# Mutating an antibody Fv against a MerR family regulator

The target is a MerR family transcriptional regulator from Actinomycetes, possibly just one domain of the protein.

Target sequence: MAVASELTGVNPPMLRAYEAKGLITPHRTAGGTRRYSADDIADVNRISDLLDEGLNLAGVEAVLDLEEQNRALRAENDRLRKGPQTRDQDGDSDGDSDGD

Its binding site spans helices and loops from two stretches of the chain, one near the N terminus and one near the middle.

Starting antibody Fv: VH: QVQLPESGPRLVKPSETLSLTCSVSGESISNSKLAWTWIRQHPGKGLEWIGNILSNGQTNYSPSLKTRLTISIDTSKNQFYLRLNSATAADTAVYYCARSYAYRTRNYYLYVGLDVWGQGTTVTVSS VL: DIVMTQSPLSLPVTPGEPASISCRSSQSLLDPLEFNFLDWYLQKPGQSPQLLIYLADLRDSGVPDRFSGSGSGTYFTLKISRVEAEDVGVYYCMQGLQTPLTFGQGTKVEIK

Backbone model:
Amino acid sequence: MAVASELTGVNPPMLRAYEAKGLITPHRTAGGTRRYSADDIADVNRISDLLDEGLNLAGVEAVLDLEEQNRALRAENDRLRKGPQTRDQDGDSDGDSDGD
Amino acid sequence: QVQLPESGPRLVKPSETLSLTCSVSGESISNSKLAWTWIRQHPGKGLEWIGNILSNGQTNYSPSLKTRLTISIDTSKNQFYLRLNSATAADTAVYYCARSYAYRTRNYYLYVGLDVWGQGTTVTVSS
Amino acid sequence: DIVMTQSPLSLPVTPGEPASISCRSSQSLLDPLEFNFLDWYLQKPGQSPQLLIYLADLRDSGVPDRFSGSGSGTYFTLKISRVEAEDVGVYYCMQGLQTPLTFGQGTKVEIK
Repeated sequence: MAVASELTGVNPPMLRAYEAKGLITPHRTAGGTRRYSADDIADVNRISDLLDEGLNLAGVEAVLDLEEQNRALRAENDRLRKGPQTRDQDGDSDGDSDGD
Repeated sequence: QVQLPESGPRLVKPSETLSLTCSVSGESISNSKLAWTWIRQHPGKGLEWIGNILSNGQTNYSPSLKTRLTISIDTSKNQFYLRLNSATAADTAVYYCARSYAYRTRNYYLYVGLDVWGQGTTVTVSS
Repeated sequence: DIVMTQSPLSLPVTPGEPASISCRSSQSLLDPLEFNFLDWYLQKPGQSPQLLIYLADLRDSGVPDRFSGSGSGTYFTLKISRVEAEDVGVYYCMQGLQTPLTFGQGTKVEIK
């Protein structure tokens, strides 16, 4: 919690609110402590950037969805350009957001 | 852990200045994600927000008190202060300091979670 | 200023039974970020207020799960699923959307 708050600049109550809205899903330890992955930190930072641009949460969700779809389409496009005989690594579709 | 004891004179004469100190321990008052808040409660009545201050010195005041009110911060002492000029009997109340989270939007701040409160100090304004 | 109106103002309860308190705001508390800036506080006799619920439905750390908040926009509810003797005191809602921050009048919960 405190480390994620420091790294993102987002207050702990708002990090909890993002989780409650389903915008992030941090891992929980056996003791119930939240652990924020590097991907969670990146998602929080992206949410903050979009909110600073004036989007509401519905707009943020829509942009995050479109960015994920764009990443998936770009990965498939790259795989098709390199040819069907090349086995693709499964991780490509989960790469960093490039945005549209 | 985090504590916010209030201190200052408990008896204030009419027309004099009511002055209180909130001493913050267990965290830095310089935290830009927090707002430092004064709240009062008149005898037998509900809670009334007085105002707040952020670490950058920005203040917000209750409109009913604004002309008499100053809230200030001293980051080197980890303290913030309430000053209410021209006290009257109507200012007799329990005064609390508290912290909240301040969430900045594009144009303004929003406040949530007065999660730490001082124990309160009773100030009586009387001859 | 946003006016906060609580109902009821007095709520006698029997231990073990549920209780419900409502809070209505004169303006929507849903900000452009689609959070409801509504908190609930309990002031037990002789004590400072304590935070129970923030952003309408999130429990503060250490608050028992018998407390729950709900609502959106202008109407909010605090529920206690099974009242305990330690839950007596005055409950306040507060809006954090717009300065001046404003509290409801309070709801006094007491054992009948």

Antibody residues are labelled heavy or light and numbered sequentially along each chain. All structures and binding effects here come from computation, not measurement. Each variant is built on and compared with the current lead, initially the starting Fv.

## Light L33->Y

Q: How does light L33->Y affect predicted binding?

A: Binding is predicted to be about unchanged, so the starting Fv remains the current lead. Leucine at this CDR-L1 position rests against target L51, and tyrosine does the same. The larger ring apparently fits without finding another partner.

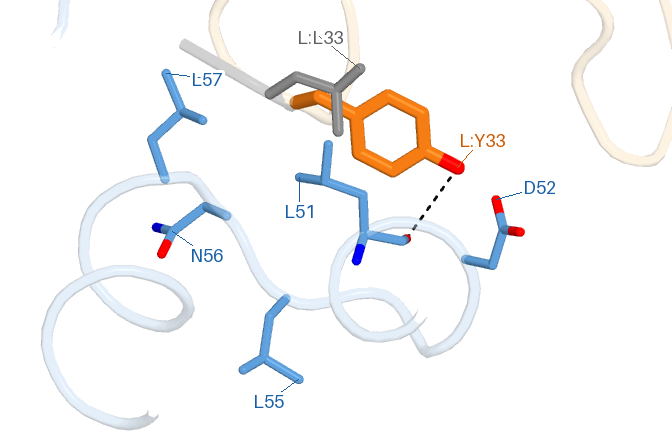
Light L33->Y, with the old side chain in gray, the new one in orange, and target L51, D52, L55, N56 and L57 in blue. These views use one predicted model apiece and draw its polar contacts as dashes; the text goes by what most predictions agree on, which may be fewer bonds.

## Heavy Y103->F

Q: With heavy Y103->F, is the complex more or less stable?

A: It is predicted to be more stable, and this variant becomes the current lead. The CDR-H3 tyrosine touches target M14 and hydrogen-bonds to target Y18. Phenylalanine, lacking the hydroxyl, keeps only the M14 contact.

The pose also shifts. Heavy N31 and K33 gain hydrogen bonds to the target backbone at G9 and T8, while heavy K33 leaves target N11 and heavy Y101 leaves target P12. The hydroxyl seems dispensable, though the gain may owe something to this rearrangement.

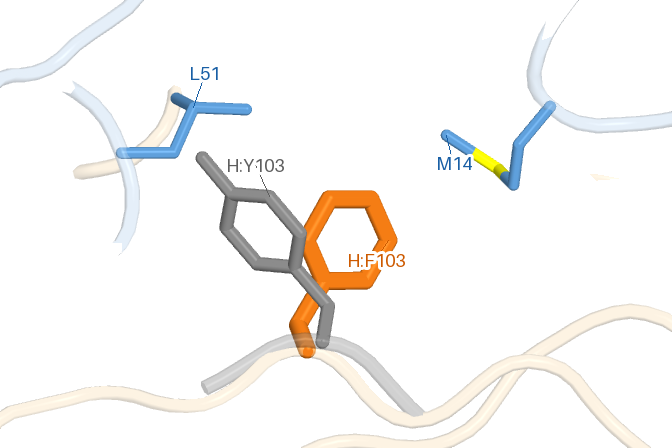
Heavy Y103->F near target M14 and L51, with the old binder laid onto the new pose.

## Light Y54->F

Q: Does light Y54->F raise, lower or preserve binding?

A: It lowers predicted binding, so tyrosine stays. This framework residue lies against target P13 and hydrogen-bonds to its backbone. Phenylalanine touches target P13 and R16 but cannot make that bond. New hydrogen bonds from the light backbone to target K21 and R16 apparently do not compensate, suggesting that this hydroxyl matters.

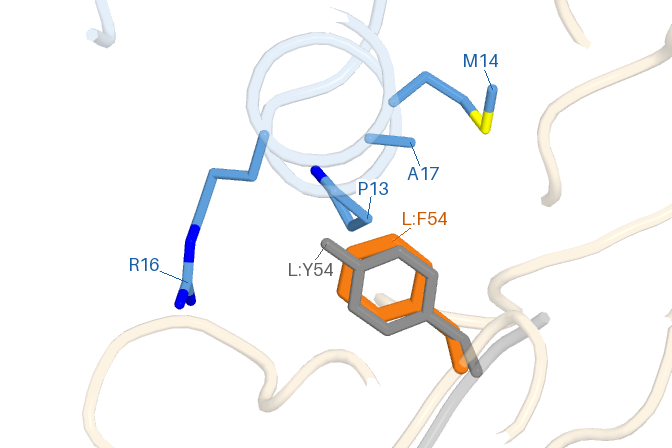
Light Y54->F beside target P13, M14, R16 and A17.

## Light Y54->D

Q: Is there any binding benefit from light Y54->D?

A: None. It is a predicted liability and is dropped. The variant cannot be placed reliably on the target, so its contacts are unknown. Aspartate is polar, but probably too short to replace either tyrosine's hydrogen bond or its packing against target P13.

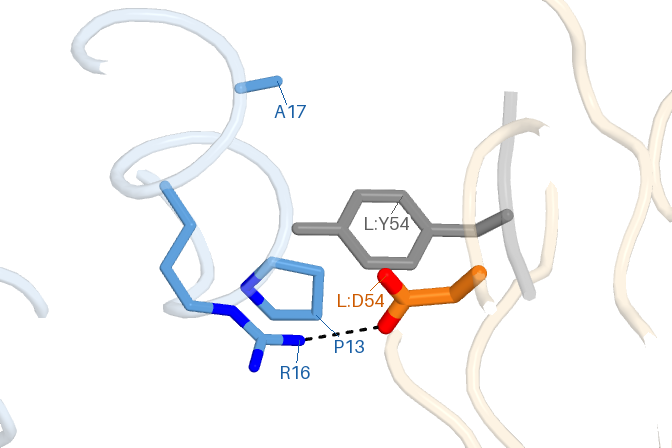
Light Y54->D with target P13, R16 and A17.

## Light F35->D

Q: What is the binding outcome of light F35->D?

A: Predicted binding is severely impaired, and the current lead stands. The CDR-L1 phenylalanine lies against target K21 and L57, whereas no dependable bound arrangement emerges with aspartate. Despite the nearby lysine, a small charged group probably makes a poor substitute for a broad nonpolar surface.

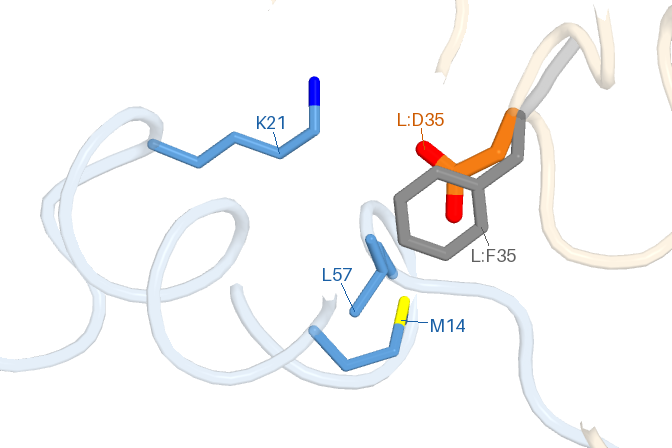
Light F35->D with target M14, K21 and L57.

## Heavy K33->L

Q: If heavy K33->L goes into the binder, does the complex gain or lose stability?

A: It gains predicted stability, making this the current lead. The CDR-H1 lysine touches target G9 and V10 and hydrogen-bonds to the backbone of target T8. Leucine gives up that bond and settles against target G9 and N11.

As the pose shifts, heavy Y101 regains target P12 and P13, and the heavy A102 backbone again bonds to target N11. Heavy N31 and L34 lose contacts. A shorter, uncharged side chain may let CDR-H3 sit better.

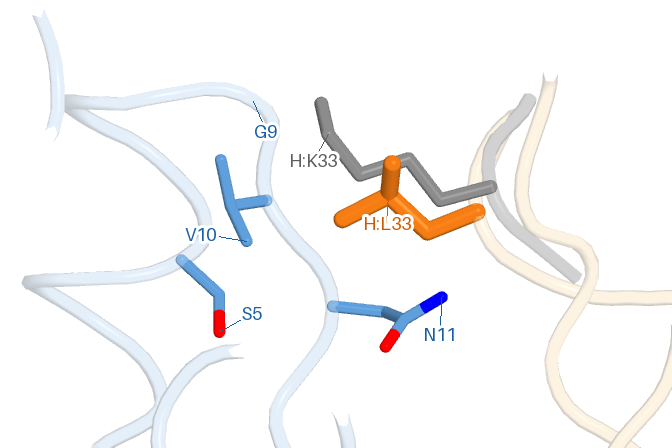
Heavy K33->L near target S5, G9, V10 and N11, with the old binder laid onto the new pose.

## Heavy L33->F

Q: Is binding raised, lowered or preserved by heavy L33->F?

A: Predicted binding is lowered, so leucine stays. Phenylalanine keeps the contacts with target G9 and N11 and adds S5 and V10. The contacts alone do not explain the loss, though a rigid ring may fit this loop less comfortably.

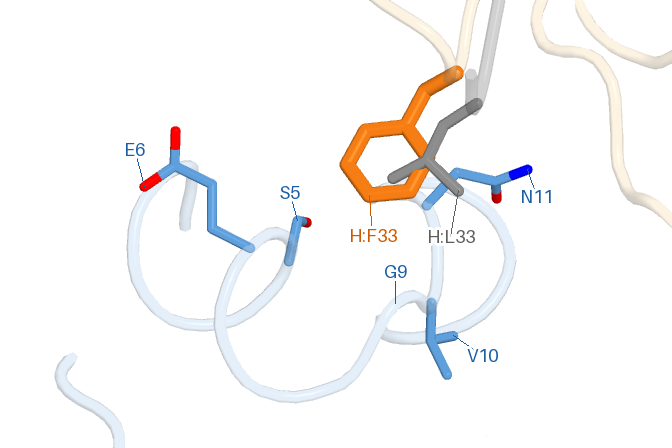
Heavy L33->F beside target S5, E6, G9, V10 and N11.

## Light F35->Q

Q: Does light F35->Q bring any binding benefit?

A: No, it is predicted to weaken binding and is set aside. In the current lead, phenylalanine reaches target M14, A17, Y18, K21 and L57. Glutamine keeps only L57. Taken with the aspartate result, this suggests that the patch disfavors polar side chains even when they carry no charge.

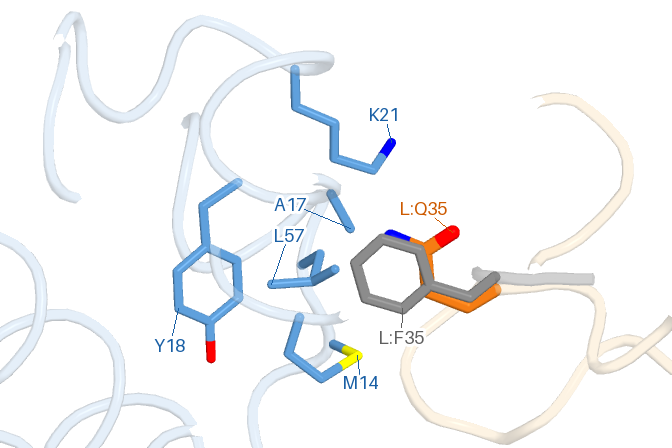
Light F35->Q with target M14, A17, Y18, K21 and L57.

## Light F37->I

Q: How does binding fare with light F37->I?

A: It is predicted to be impaired, so phenylalanine remains. This CDR-L1 ring only grazes target M14, and isoleucine makes no lasting target contact. Elsewhere, heavy V112 loses target P13, while heavy F103 gains target N11 and light E34 gains target N56. The ring may help shape the neighboring loops.

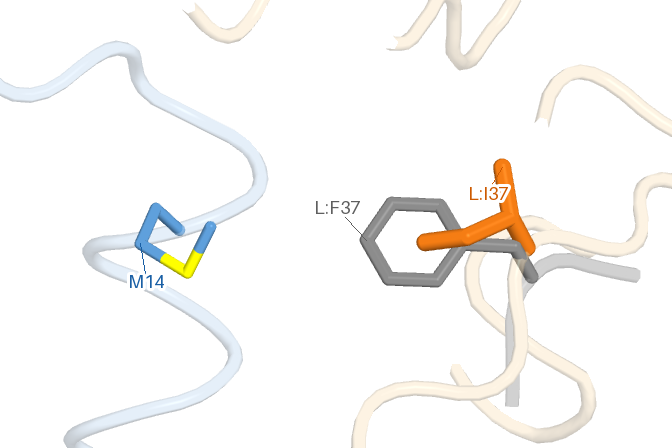
Light F37->I near target M14.

## Light L33->S

Q: Does light L33->S leave the complex more or less stable?

A: It is modelled as about equally stable, and the current lead is retained. Serine touches target L51, as leucine does. Light E34 gains a contact with target N56, while light Y54 loses a hydrogen bond to target R16. Since tyrosine is also tolerated, the L51 contact seems undemanding about size.

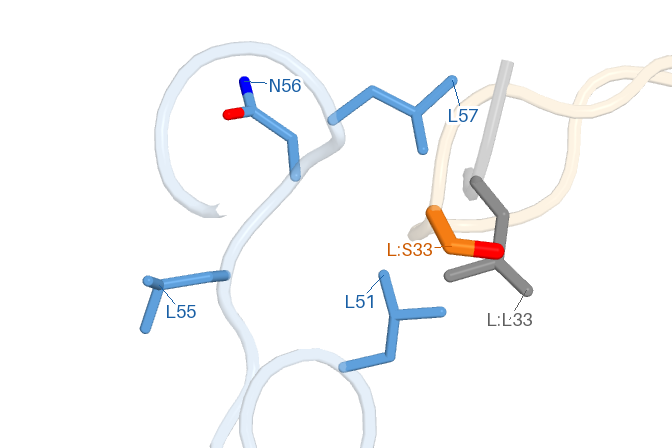
Light L33->S beside target L51, L55, N56 and L57.

## Heavy F103->H

Q: Does heavy F103->H strengthen, weaken or preserve binding?

A: It strengthens predicted binding and joins the current lead. Histidine lies against target M14 just as phenylalanine does, and heavy L33 gains a contact with target S5. No new hydrogen bond appears to explain the gain. A smaller, more polar ring may suit a spot bordered by target N11 and Y18.

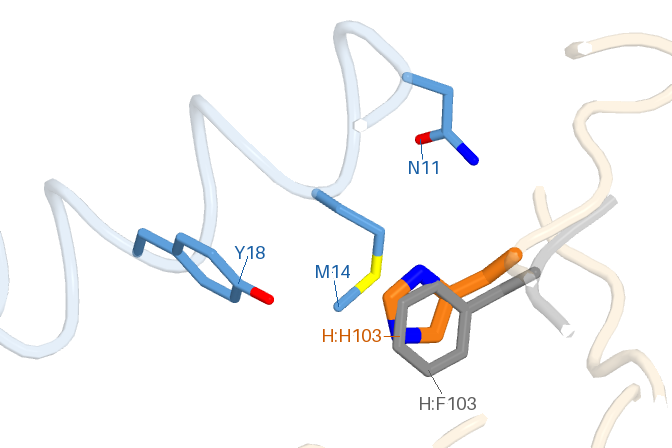
Heavy F103->H with target N11, M14 and Y18.

## Heavy H103->I

Q: Is anything gained in binding from heavy H103->I?

A: Nothing. It is a large predicted liability, so histidine stays. Isoleucine still touches target M14, but heavy L33 loses target S5 and heavy R106 loses its packing against target D52. Tyrosine, phenylalanine and histidine all offer a flat ring, which a side chain branching close to the backbone may be unable to mimic.

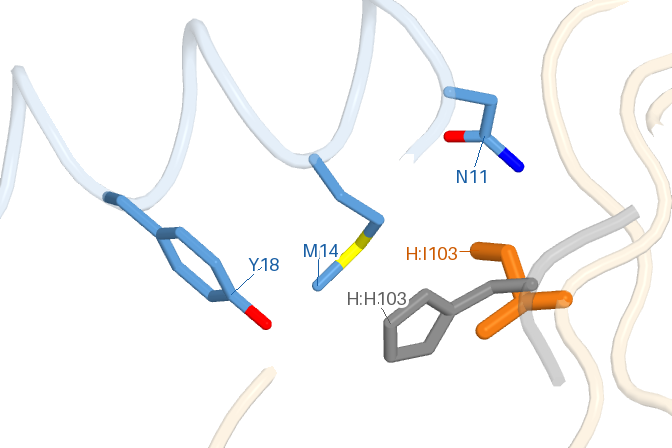
Heavy H103->I with target N11, M14 and Y18.

## Light F35->I

Q: What does light F35->I do to binding?

A: Predicted binding improves, and the variant becomes the current lead. Phenylalanine touches target M14, A17, Y18 and K21. Isoleucine keeps all but M14, and light L55 gains a contact with target P13. Unlike aspartate and glutamine, isoleucine preserves the nonpolar character here, and its smaller bulk may let CDR-L2 move closer.

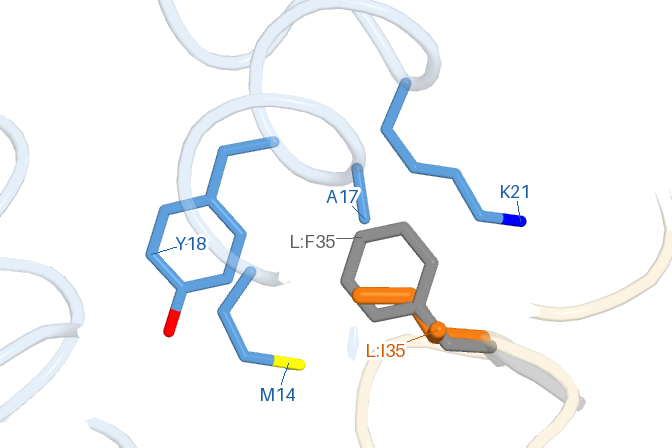
Light F35->I beside target M14, A17, Y18 and K21.

## Light D57->S

Q: Is a complex carrying light D57->S more or less stable?

A: Its computed stability is about the same, and the mutation is not kept. Neither aspartate nor serine holds a persistent target contact from this CDR-L2 position, which probably explains why removing the charge matters so little.

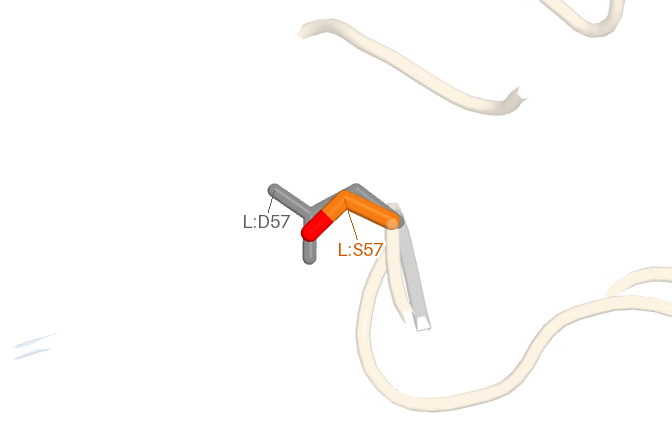
Light D57->S, with no target residue close enough to be drawn.

## Light L58->E

Q: Does binding rise, fall or hold with light L58->E?

A: It is predicted to hold, leaving the current lead in place. The CDR-L2 leucine rests against target R16 and A17. Glutamate trades this packing for a salt bridge with R16, and the heavy R106 backbone gains a hydrogen bond to target D52. These gains may only offset the lost packing and the cost of stripping water from charged groups.

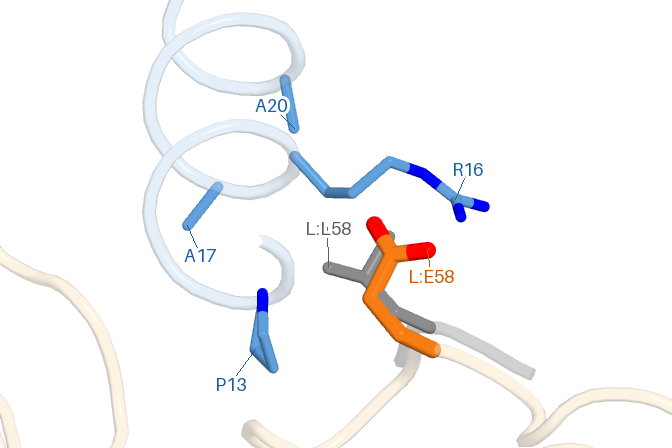
Light L58->E near target P13, R16, A17 and A20.

## Heavy Y101->H

Q: Does binding benefit from heavy Y101->H?

A: Neither benefit nor harm is predicted, so tyrosine stays. This CDR-H3 ring covers target N11, P12 and P13. Histidine loses P12 but adds a hydrogen bond to N11. Meanwhile, target N11 swaps its backbone partner from heavy A102 to heavy L33 and loses its packing against that leucine. The exchanges appear to cancel.

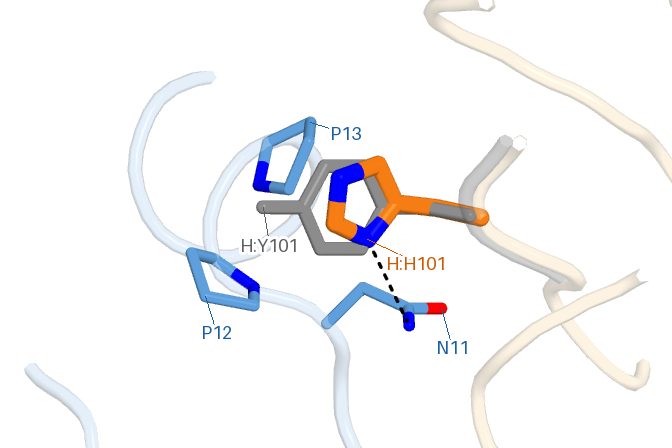
Heavy Y101->H beside target N11, P12 and P13.

## Heavy K33->L/Y103->H and light F35->I

The best design overall carries heavy K33->L/Y103->H and light F35->I, with the histidine reached by way of phenylalanine. It is predicted to bind far better than the starting Fv, and its interface is modelled with confidence.

Final sequence: VH: QVQLPESGPRLVKPSETLSLTCSVSGESISNSLLAWTWIRQHPGKGLEWIGNILSNGQTNYSPSLKTRLTISIDTSKNQFYLRLNSATAADTAVYYCARSYAHRTRNYYLYVGLDVWGQGTTVTVSS VL: DIVMTQSPLSLPVTPGEPASISCRSSQSLLDPLEINFLDWYLQKPGQSPQLLIYLADLRDSGVPDRFSGSGSGTYFTLKISRVEAEDVGVYYCMQGLQTPLTFGQGTKVEIK

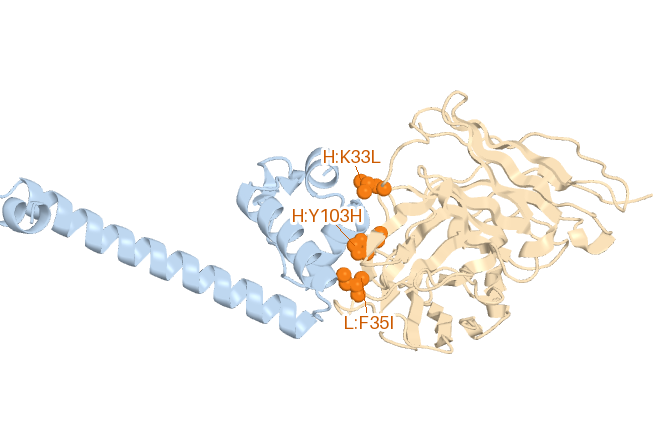
The whole final complex, with the target pale blue, the binder pale orange, and the side chains from heavy K33->L/Y103->H and light F35->I as orange spheres.

## What this target wants from a binder

Along target S5 to M14, the predictions favor a medium-sized nonpolar side chain at heavy 33, with leucine ahead of lysine and phenylalanine. They also favor a flat ring at heavy 103 against target M14, histidine being the best tried. Either tyrosine or histidine serves at heavy 101. The heavy A102 backbone bonds to target N11, and heavy R106 reaches the backbone of target D52.

On the light chain, the predictions favor a compact hydrophobic residue at 35 against target A17, Y18 and K21, phenylalanine at 37 beside target M14, and tyrosine at 54 for packing on target P13 and hydrogen bonding to target R16. Light 33, 57 and 58 tolerate the mutations tried. However, light L33 ends up touching target Y18, L23, L51, L57 and V60, a broader patch than where it is tested.

The predictions argue against aspartate or glutamine at light 35, isoleucine at heavy 103 or light 37, and losing the hydroxyl at light 54. Fit appears to count for more than added bulk or an extra salt bridge.